Q: A loop phenylalanine near the end of the target, a peptidylprolyl isomerase from Chitinophagaceae, lies against several side chains of a 94-residue minibinder. Here are both chains.

Target: MLVANNTIVSLRYVMKNDAGEIMEDNTNTAPYNYLHGSGNLMPALEDAMTGLSKGEAKTFSIADKLLNGIFHFDVIIDDVRPASAKEIASGFPAKKITTDDCGTDCCC

Starting binder: SRARRLAMELLNMVRNMPPDEPIGLYEITRRFAEIAQLALREGSKKEKKEVYRILLEIYNVLSEKVAEKLGGSSKAPQGIIFAFMRWLLKRLAQ

A model of the two together, with the target as the first chain:
């Protein structure tokens, strides 16, 4: 499945400013999840990631005129899945519901 | 100062956002960035501290509102937009 509008994208990234300072690096922590096409990220960032699939890595730079900044990204797409209707309505990924079961007949 | 006034206006807007409407996180971040950059460019040390306190409150209120949507903790929000806001706050704190 490809990164596209109405998908939940899980990614790891290094984000740097134009001076080379690391603004965030989550490569060794839990992946960041977002709803593609929700309008909650820089548009140029979403455009640069559109069409990537699970396991792909990309290095790119974006310019954002409204934030008045140039940002450098190294991204790795950990997963792409369809968004649910609730996620689309909220604009955010849903909290992961723990449906952990003990398996059949585990218990007690 | 102008940066302080704009920061207070944004804080009031964020505090009064209807809970059932989309947050518009990128749009709020645009205004946040304009205010921080104005203070960095033209603010005295005292003005930068005042703007920092107001922007930090905006950050905290936004963090709570997003956490309500996600059902998670608000204390260390994850995300590229919050990373950008934290970076601007760090610049203002000197």
């Amino acid at each position: 499945m490809l990164v596209a509008n109405n998908t939940i994208v899980s990614l790891r990234y290094v984000m740097k400013n134009d001076a080379g300072e690391i603004m965030e690096d989550n490569t060794n922590t839990a992946p960041y999840n977002y709803l593609h096409g929700s309008g909650n990220l820089m548009p140029a960032l979403e455009d640069a990631m559109t069409g990537l699939s699970k396991g792909e890595a990309k290095t790119f730079s974006i310019a954002d005129k409204l934030l008045n900044g140039i940002f450098h990204f190294d991204v790795i797409i950990d997963d792409v899945r369809p968004a649910s209707a609730k996620e689309i309505a909220s604009g955010f990924p849903a909290k992961k519901i723990t449906t952990d079961d003990c398996g059949t007949d585990c218990c007690c | 100062s102008r940066a302080r006034r704009l920061a207070m206006e944004l804080l009031n807007m964020v505090r009064n956002m209807p809970p059932d409407e989309p947050i518009g996180l990128y749009e709020i971040t645009r205004r946040f960035a304009e205010i921080a950059q104005l203070a960095l460019r033209e603010g005295s040390k005292k003005e930068k501290k005042e703007v920092y306190r107001i922007l930090l409150e905006i950050y905290n209120v936004l963090s709570e509102k997003v956490a309500e949507k996600l059902g998670g903790s608000s204390k260390a929000p994850q995300g590229i937009i919050f990373a950008f806001m934290r970076w601007l706050l760090k610049r203002l704190a000197q």

What kind of evidence shows how binder mutations affect this pair?

A: Every structure and every effect on binding comes from computational prediction, with nothing measured. Each design is compared with the parent sequence, the best one so far.

Q: Binder F84, in helix 4, rests against target M23, L67 and F71. What does F84L do?

A: Predicted binding is about the same, so the parent stays. Leucine reaches the same residues, suggesting that this greasy patch does not require an aromatic ring.

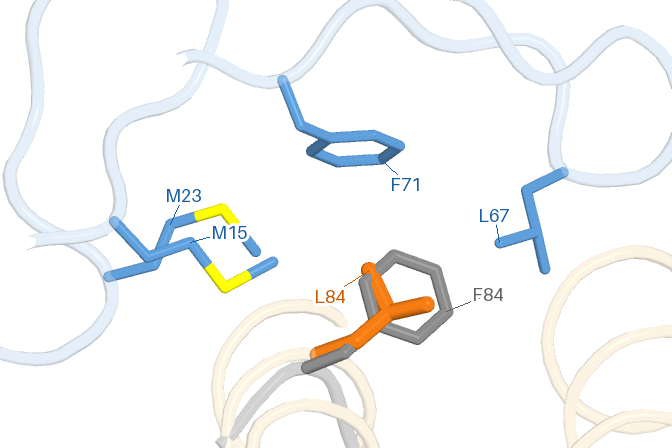
F84L beside target M15, M23, L67 and F71, with the old side chain gray, the new one orange and target residues blue. Here and below, any dashes link polar atoms that lie close in one sampled model; the text follows the consensus of the predictions, so the two can differ.

Q: Next come L25P and G71L. L25, in helix 2, touches target N40 and hydrogen-bonds to it through the backbone; loop residue G71 grazes target K95.

A: This design is predicted to bind worse. P25 touches target N40 and F92 but loses the hydrogen bond, perhaps because proline has no backbone NH. L71 finds no steady partner, and binder I23 and V66 leave F92. Either mutation could be responsible.

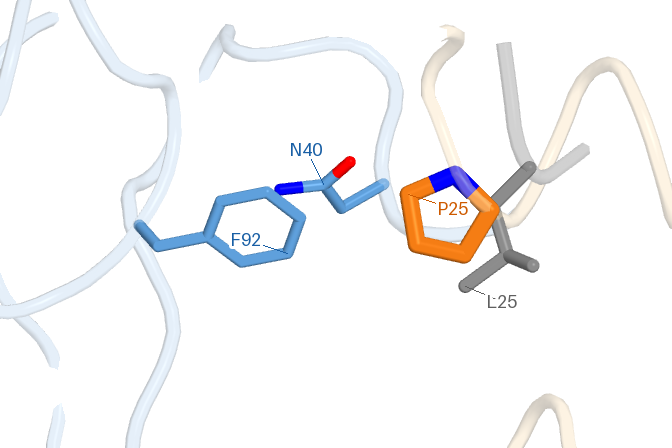
L25P with target N40 and F92.

Q: V66, in helix 3, leans on target F92. How does V66I fare?

A: It makes no real difference to predicted binding. Isoleucine still meets F92, and its extra carbon apparently adds little.

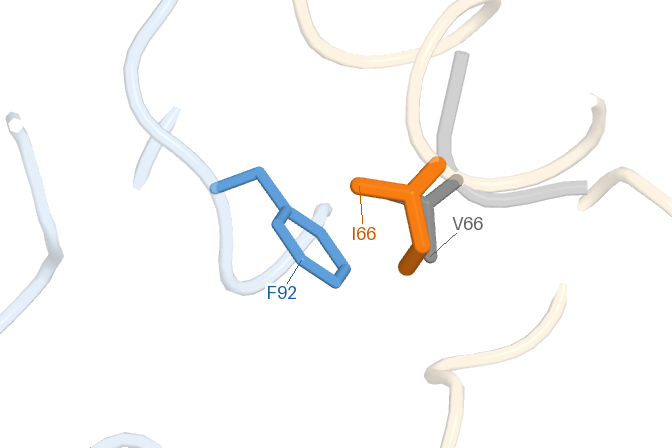
V66I with target F92.

Q: What about L25N, Q78H and I80F together? L25 holds target N40, loop residue Q78 brushes target E24 and Y32, and I80, in helix 4, sits among target Y13, M15, M42, L45 and F73.

A: The design is predicted to bind far worse, and its placement is too uncertain to read contacts. Phenylalanine may overfill the hydrophobic pocket, but the other mutations could also be to blame.

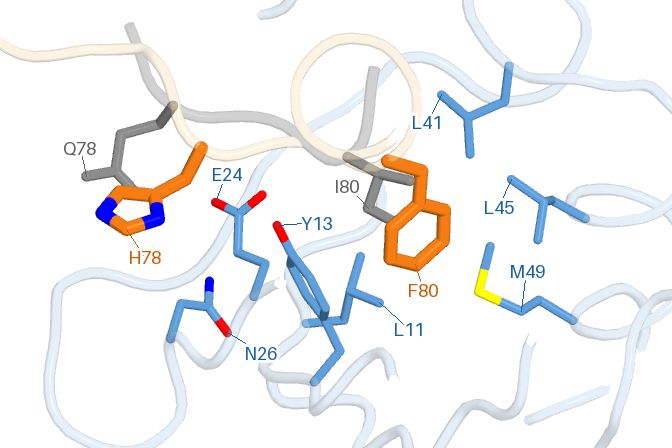
I80F and Q78H with nearby target residues, including Y13, E24, L41 and L45.

Q: Suppose I80A enters that pocket, along with K69M and L70Y in helix 3. K69 touches target F92, and L70 touches F92 and P93.

A: Predicted binding holds roughly level. A80 reaches only target M15 and F73. M69 and Y70 keep F92, while Y70, Q78 and G79 gain hydrogen bonds to target N33, A30 and E24, respectively. These gains may offset the emptier pocket.

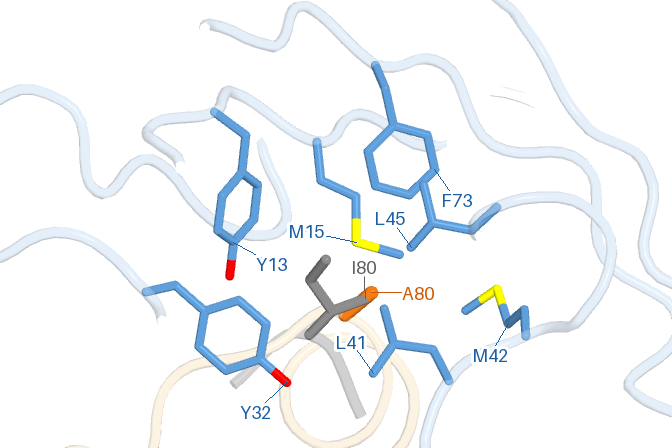
I80A with the target pocket, including Y13, M15, L45 and F73.

Q: T29, in helix 2, touches target L67. What happens with T29D?

A: It is predicted to bind better and becomes the parent sequence. D29 itself has no steady target contact. Binder I23 and Q78 gain hydrogen bonds to target N40 and A30, and I80 reaches target L41, while binder Y26 loses L41 and its bond to target D64. The benefit may come from a small shift in how the binder sits.

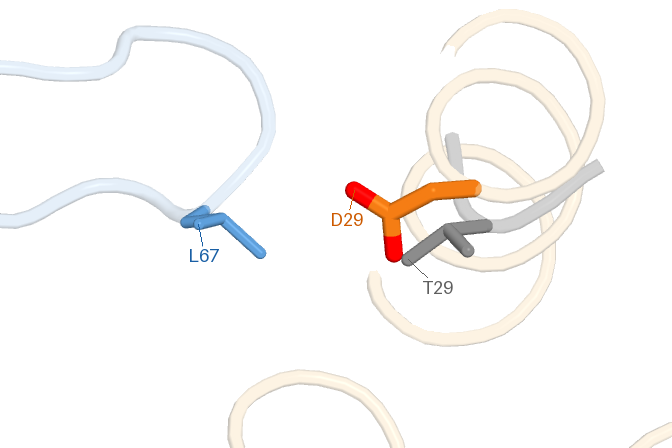
T29D with target L67.

Q: Now take R30Y, E68D and I80N. R30, in helix 2, lies on target L66; E68, in helix 3, has a backbone hydrogen bond to target K95; I80 fills the pocket.

A: The prediction is for worse binding. Y30 loses L66, D68 keeps its bond, and N80 retains only target M15 and L45. A polar amide probably suits the oily pocket poorly, though R30Y may contribute.

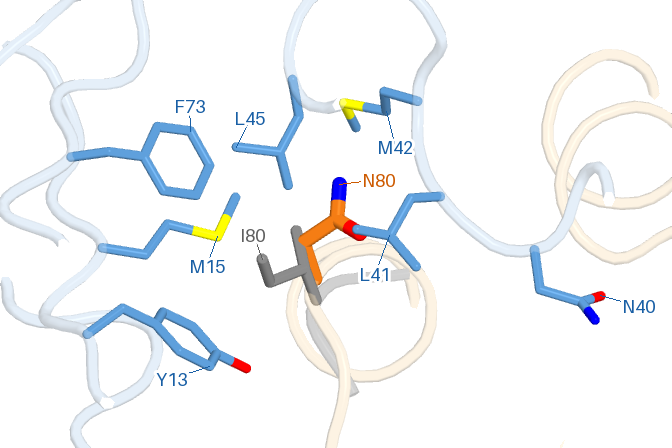
I80N with the target pocket, including Y13, M15, L41, L45 and F73.

Q: L38, in helix 2, has no steady target contact. Does L38I matter?

A: Predicted binding is essentially unchanged. Isoleucine also stays clear of the target, which probably explains why.

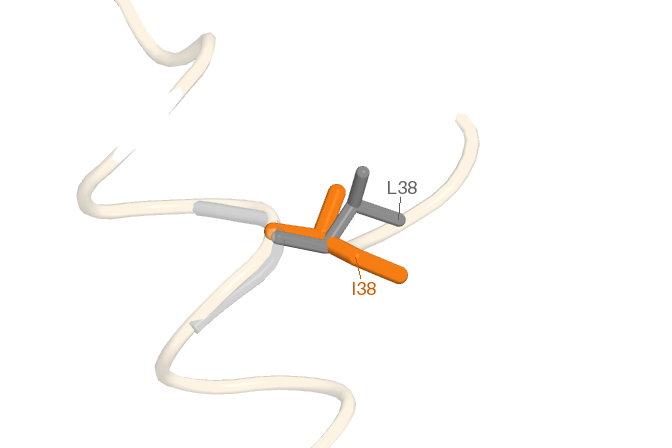
L38I, with no target residue close enough to draw.

Q: How about A33M, Q37E and G79P? In helix 2, A33 touches target L66, and Q37 hydrogen-bonds to the backbone of target L66 and L67. G79, just before helix 4, skims target Y13, E24 and Y32.

A: Together they are predicted to bind worse. M33 adds L67 and P79 meets Y32, but E37 loses its hydrogen bonds, plausibly because glutamate cannot donate to backbone carbonyls. The bonds from binder I23 and Q78 also disappear, so the cause is not isolated.

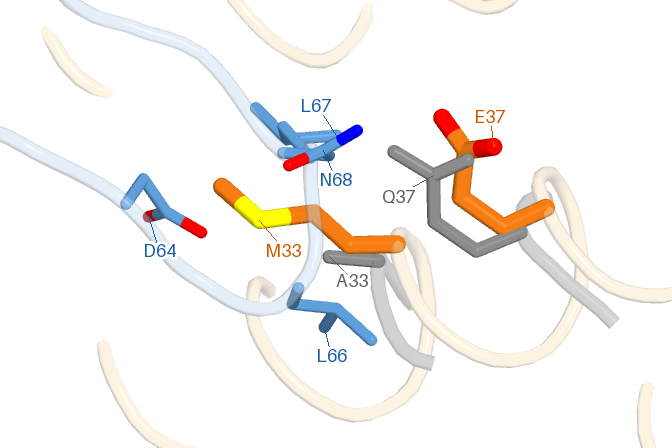
Q37E and A33M with target D64, L66, L67 and N68.

Q: K69 lies against target F92, and L88, in helix 4, against target L67. What do K69F and L88M give?

A: Neither better nor worse binding is predicted. Both keep their partners, and F69 adds target S90. These positions seem to accept different sources of nonpolar surface.

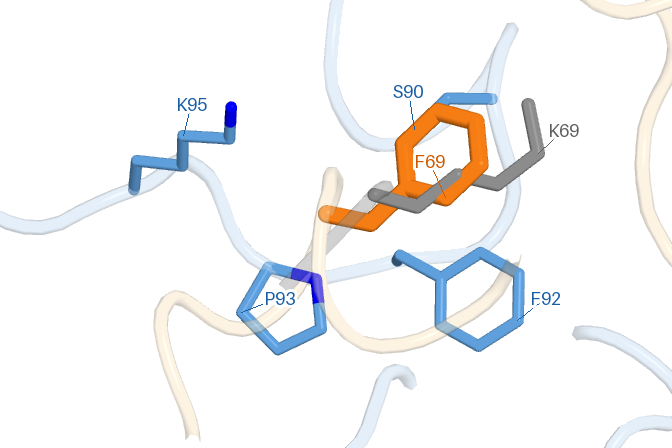
K69F with target S90, F92, P93 and K95.

Q: And Y26R with K69Y? Y26, in helix 2, covers target M42 and P43 and shares a backbone hydrogen bond with target G39; K69 touches target F92.

A: Far worse binding is predicted, with no reliable binding arrangement. Since position 69 tolerates methionine and phenylalanine in other designs, suspicion falls on Y26R, which trades a ring for a charge over nonpolar residues.

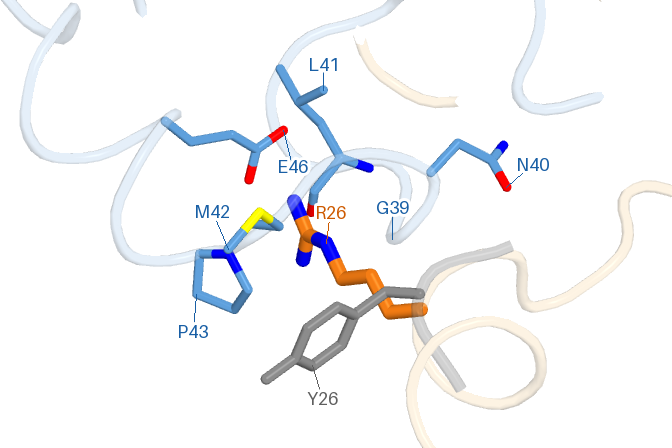
Y26R laid onto the parent's pose, near target G39, M42, P43 and E46.

Q: What does G79L do alone, where glycine only skims target Y13, E24 and Y32?

A: It is predicted to bind worse. L79 and binder I80 settle against Y32, but the hydrogen bonds to target N40 and A30 vanish, as in the design containing G79P. Glycine's small size or backbone freedom may let this loop seat properly.

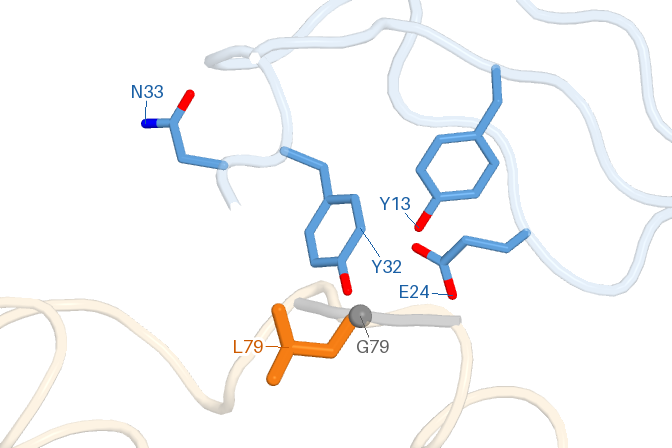
G79L with target Y13, E24, Y32 and N33.

Q: R86, in helix 4, forms a salt bridge with target E24. What follows from R86I?

A: The design is predicted to bind about as well as its parent, despite losing the bridge and binder Q78's bond to target A30. Salt bridges open to water often contribute little, which may apply here.

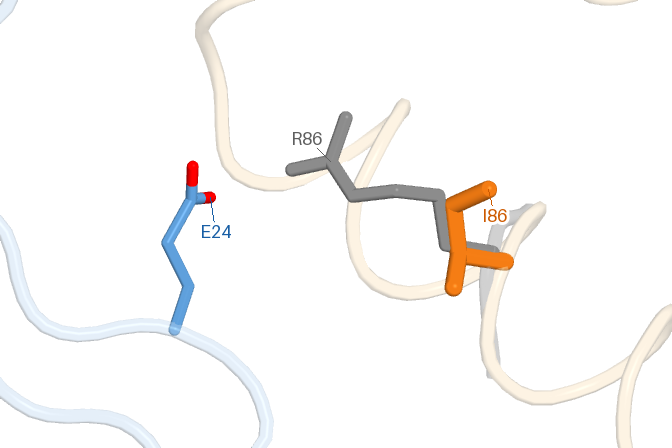
R86I with target E24.

Q: L70 touches target F92 and P93. What about L70I?

A: Predicted binding hardly moves. Isoleucine keeps F92 and gives up P93, so the latter contact appears dispensable.

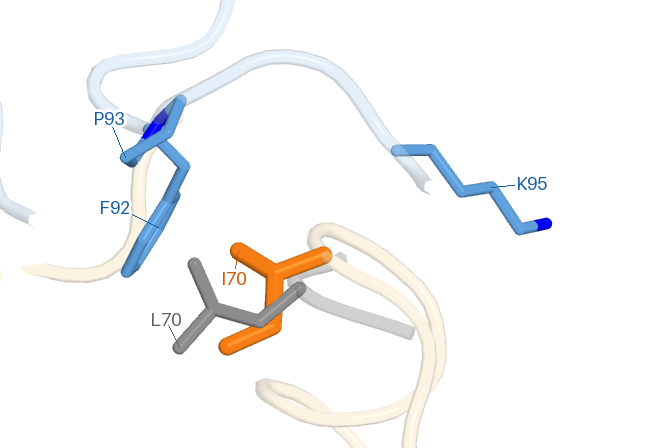
L70I with target F92, P93 and K95.

Q: Consider I80P with F84L. In this parent, I80 contacts target Y13, M15, L41, L45 and F73, while F84 contacts target M15, M23, M42, L67, F71 and F73.

A: This design is predicted to bind far better and becomes the parent sequence. P80 nestles among target Y13, Y32, L41, M42, L45 and F73; L84 keeps M42, L67 and F71. Binder L25 gains a backbone bond to target G39, and binder A33 and Q37 close onto L67. Proline's compact ring may both fit the pocket and steady the start of helix 4. F84L alone is neutral in the starting sequence, which points to proline or the pairing.

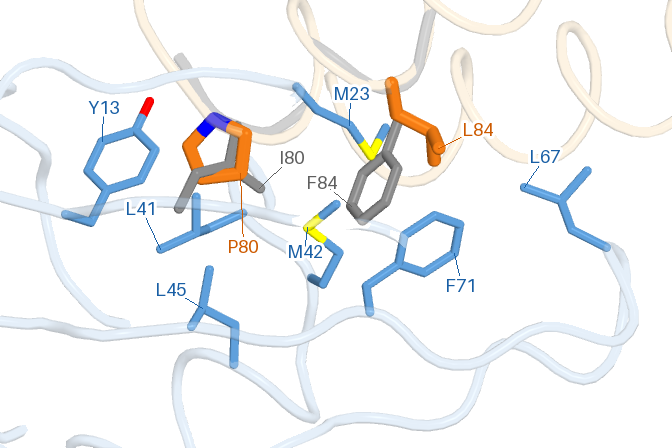
I80P and F84L with target Y13, M23, L41, M42, L45, L67 and F71.

Q: Next are Y26K, L70Y and I81V. Y26 contacts target G39, M42 and P43; L70 contacts target F92 and P93; I81, in helix 4, contacts target L41 and M42.

A: Predicted binding is far worse. K26 touches G39 and P43 but loses M42 and the backbone bond, and V81 only grazes the target. Y70 meets target S90 and F92, while binder V66 and K69 leave F92. A positive charge at 26 again accompanies a large drop, though shortening I81 may also hurt.

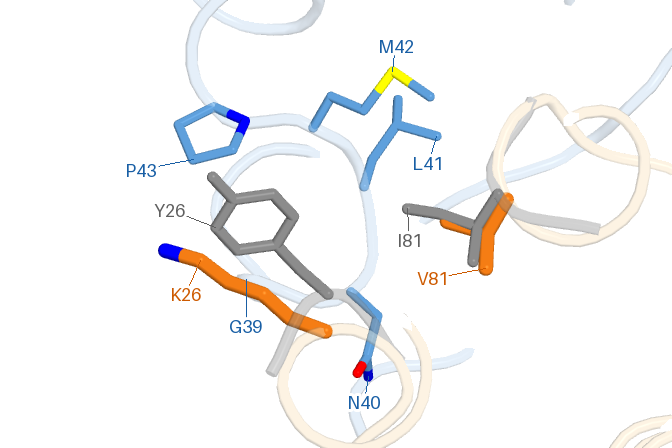
Y26K and I81V with target G39, N40, L41, M42 and P43.

Q: E68 has a backbone hydrogen bond to target K95. How does the charge reversal E68R turn out?

A: It is predicted to bind much like the parent. R68 makes no steady contact, so neither that bond nor the charge seems important.

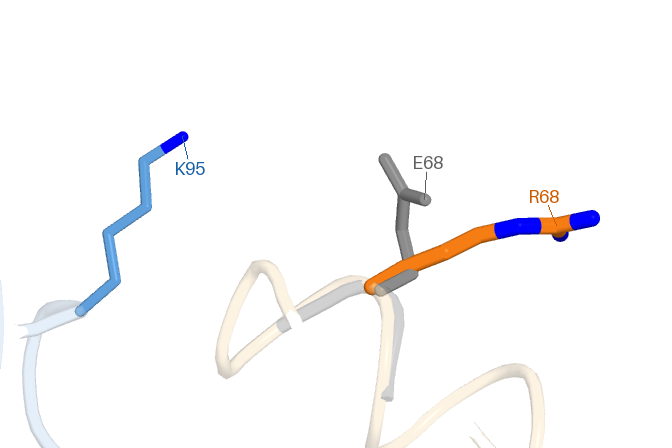
E68R with target K95.

Q: What of E34R, L38I and S63A? E34, in helix 2, touches target L66; L38 and helix 3's S63 have no steady target contacts.

A: Better binding is predicted, and this becomes the parent sequence. R34 still touches L66, and I38 and A63 stay off the target, so contacts do not explain the gain. Arginine might complement the acidic target, or alanine might stabilize its helix. L38I alone is neutral in an earlier parent.

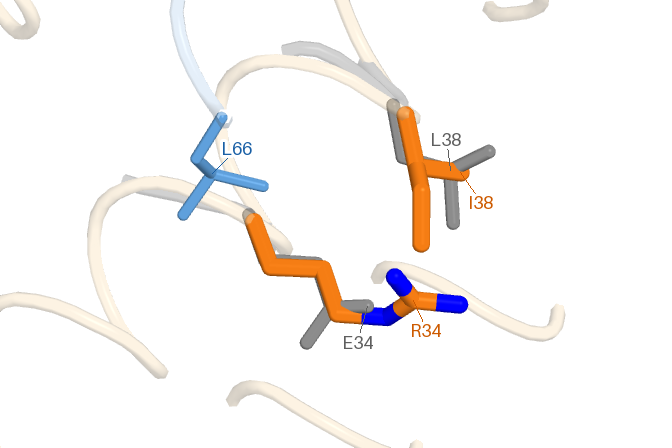
E34R and L38I with target L66.

Q: Then E68G, Q78E and A83M? E68 now has no steady contact, Q78 touches target Y32 and hydrogen-bonds to target A30's backbone, and A83, in helix 4, touches target E24.

A: The combination is predicted to bind worse. G68 bonds to target K95 through the backbone and M83 adds target M23, but E78 loses the A30 bond and binder G79 loses one to target Y13. A negative charge near E24 or extra bulk at 83 may unsettle the loop.

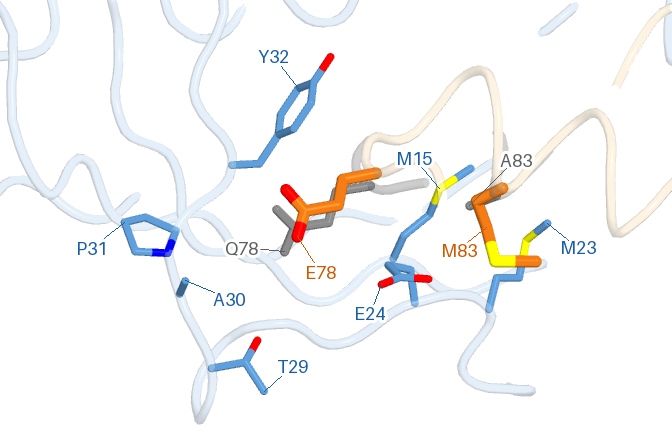
Q78E and A83M with nearby target residues, including M23, E24, A30 and Y32.

Q: Which design is best overall?

A: The one carrying T29D, E34R, L38I, S63A, I80P and F84L. It is predicted to bind far better than the start, with a confidently modelled interface.

Final binder: SRARRLAMELLNMVRNMPPDEPIGLYEIDRRFARIAQIALREGSKKEKKEVYRILLEIYNVLAEKVAEKLGGSSKAPQGPIFALMRWLLKRLAQ

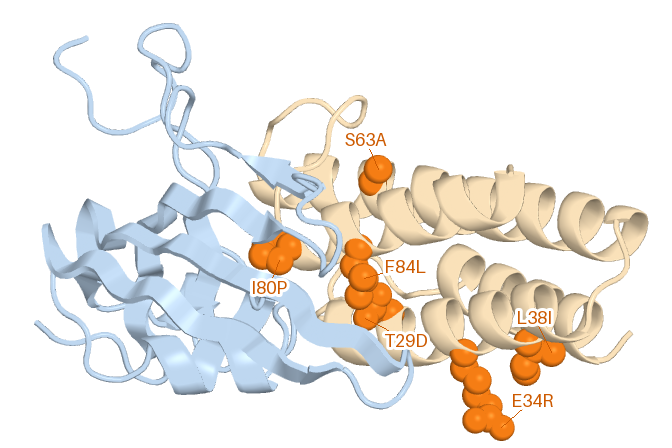
The final complex, with the target pale blue, the binder pale orange and side chains that differ from the start as orange spheres.

Q: What does this target want from a binder?

A: The predictions favor a compact nonpolar residue at binder 80, best of all proline paired with L84, in the pocket around target Y13, L41, M42, L45 and F73. They favor binder Y26 and I81 over the target's L41 to P43 stretch, L25's backbone bonds to target G39 and N40, and a Q78 and G79 loop able to hydrogen-bond.

Target F92 takes nonpolar contact from binder 23, 66, 69 and 70, with some freedom at the last three. Helix 2 covers target L66 and L67, with binder R30 pairing with target D64. Binder D29 is favored without a steady contact of its own, while 38, 68 and 86 look permissive.

The predictions argue against enlarging G79. More tentatively, because these mutations come in groups, they disfavor a positive charge at 26, proline at 25, glutamate at 37 or 78, and a bulky or polar residue at 80.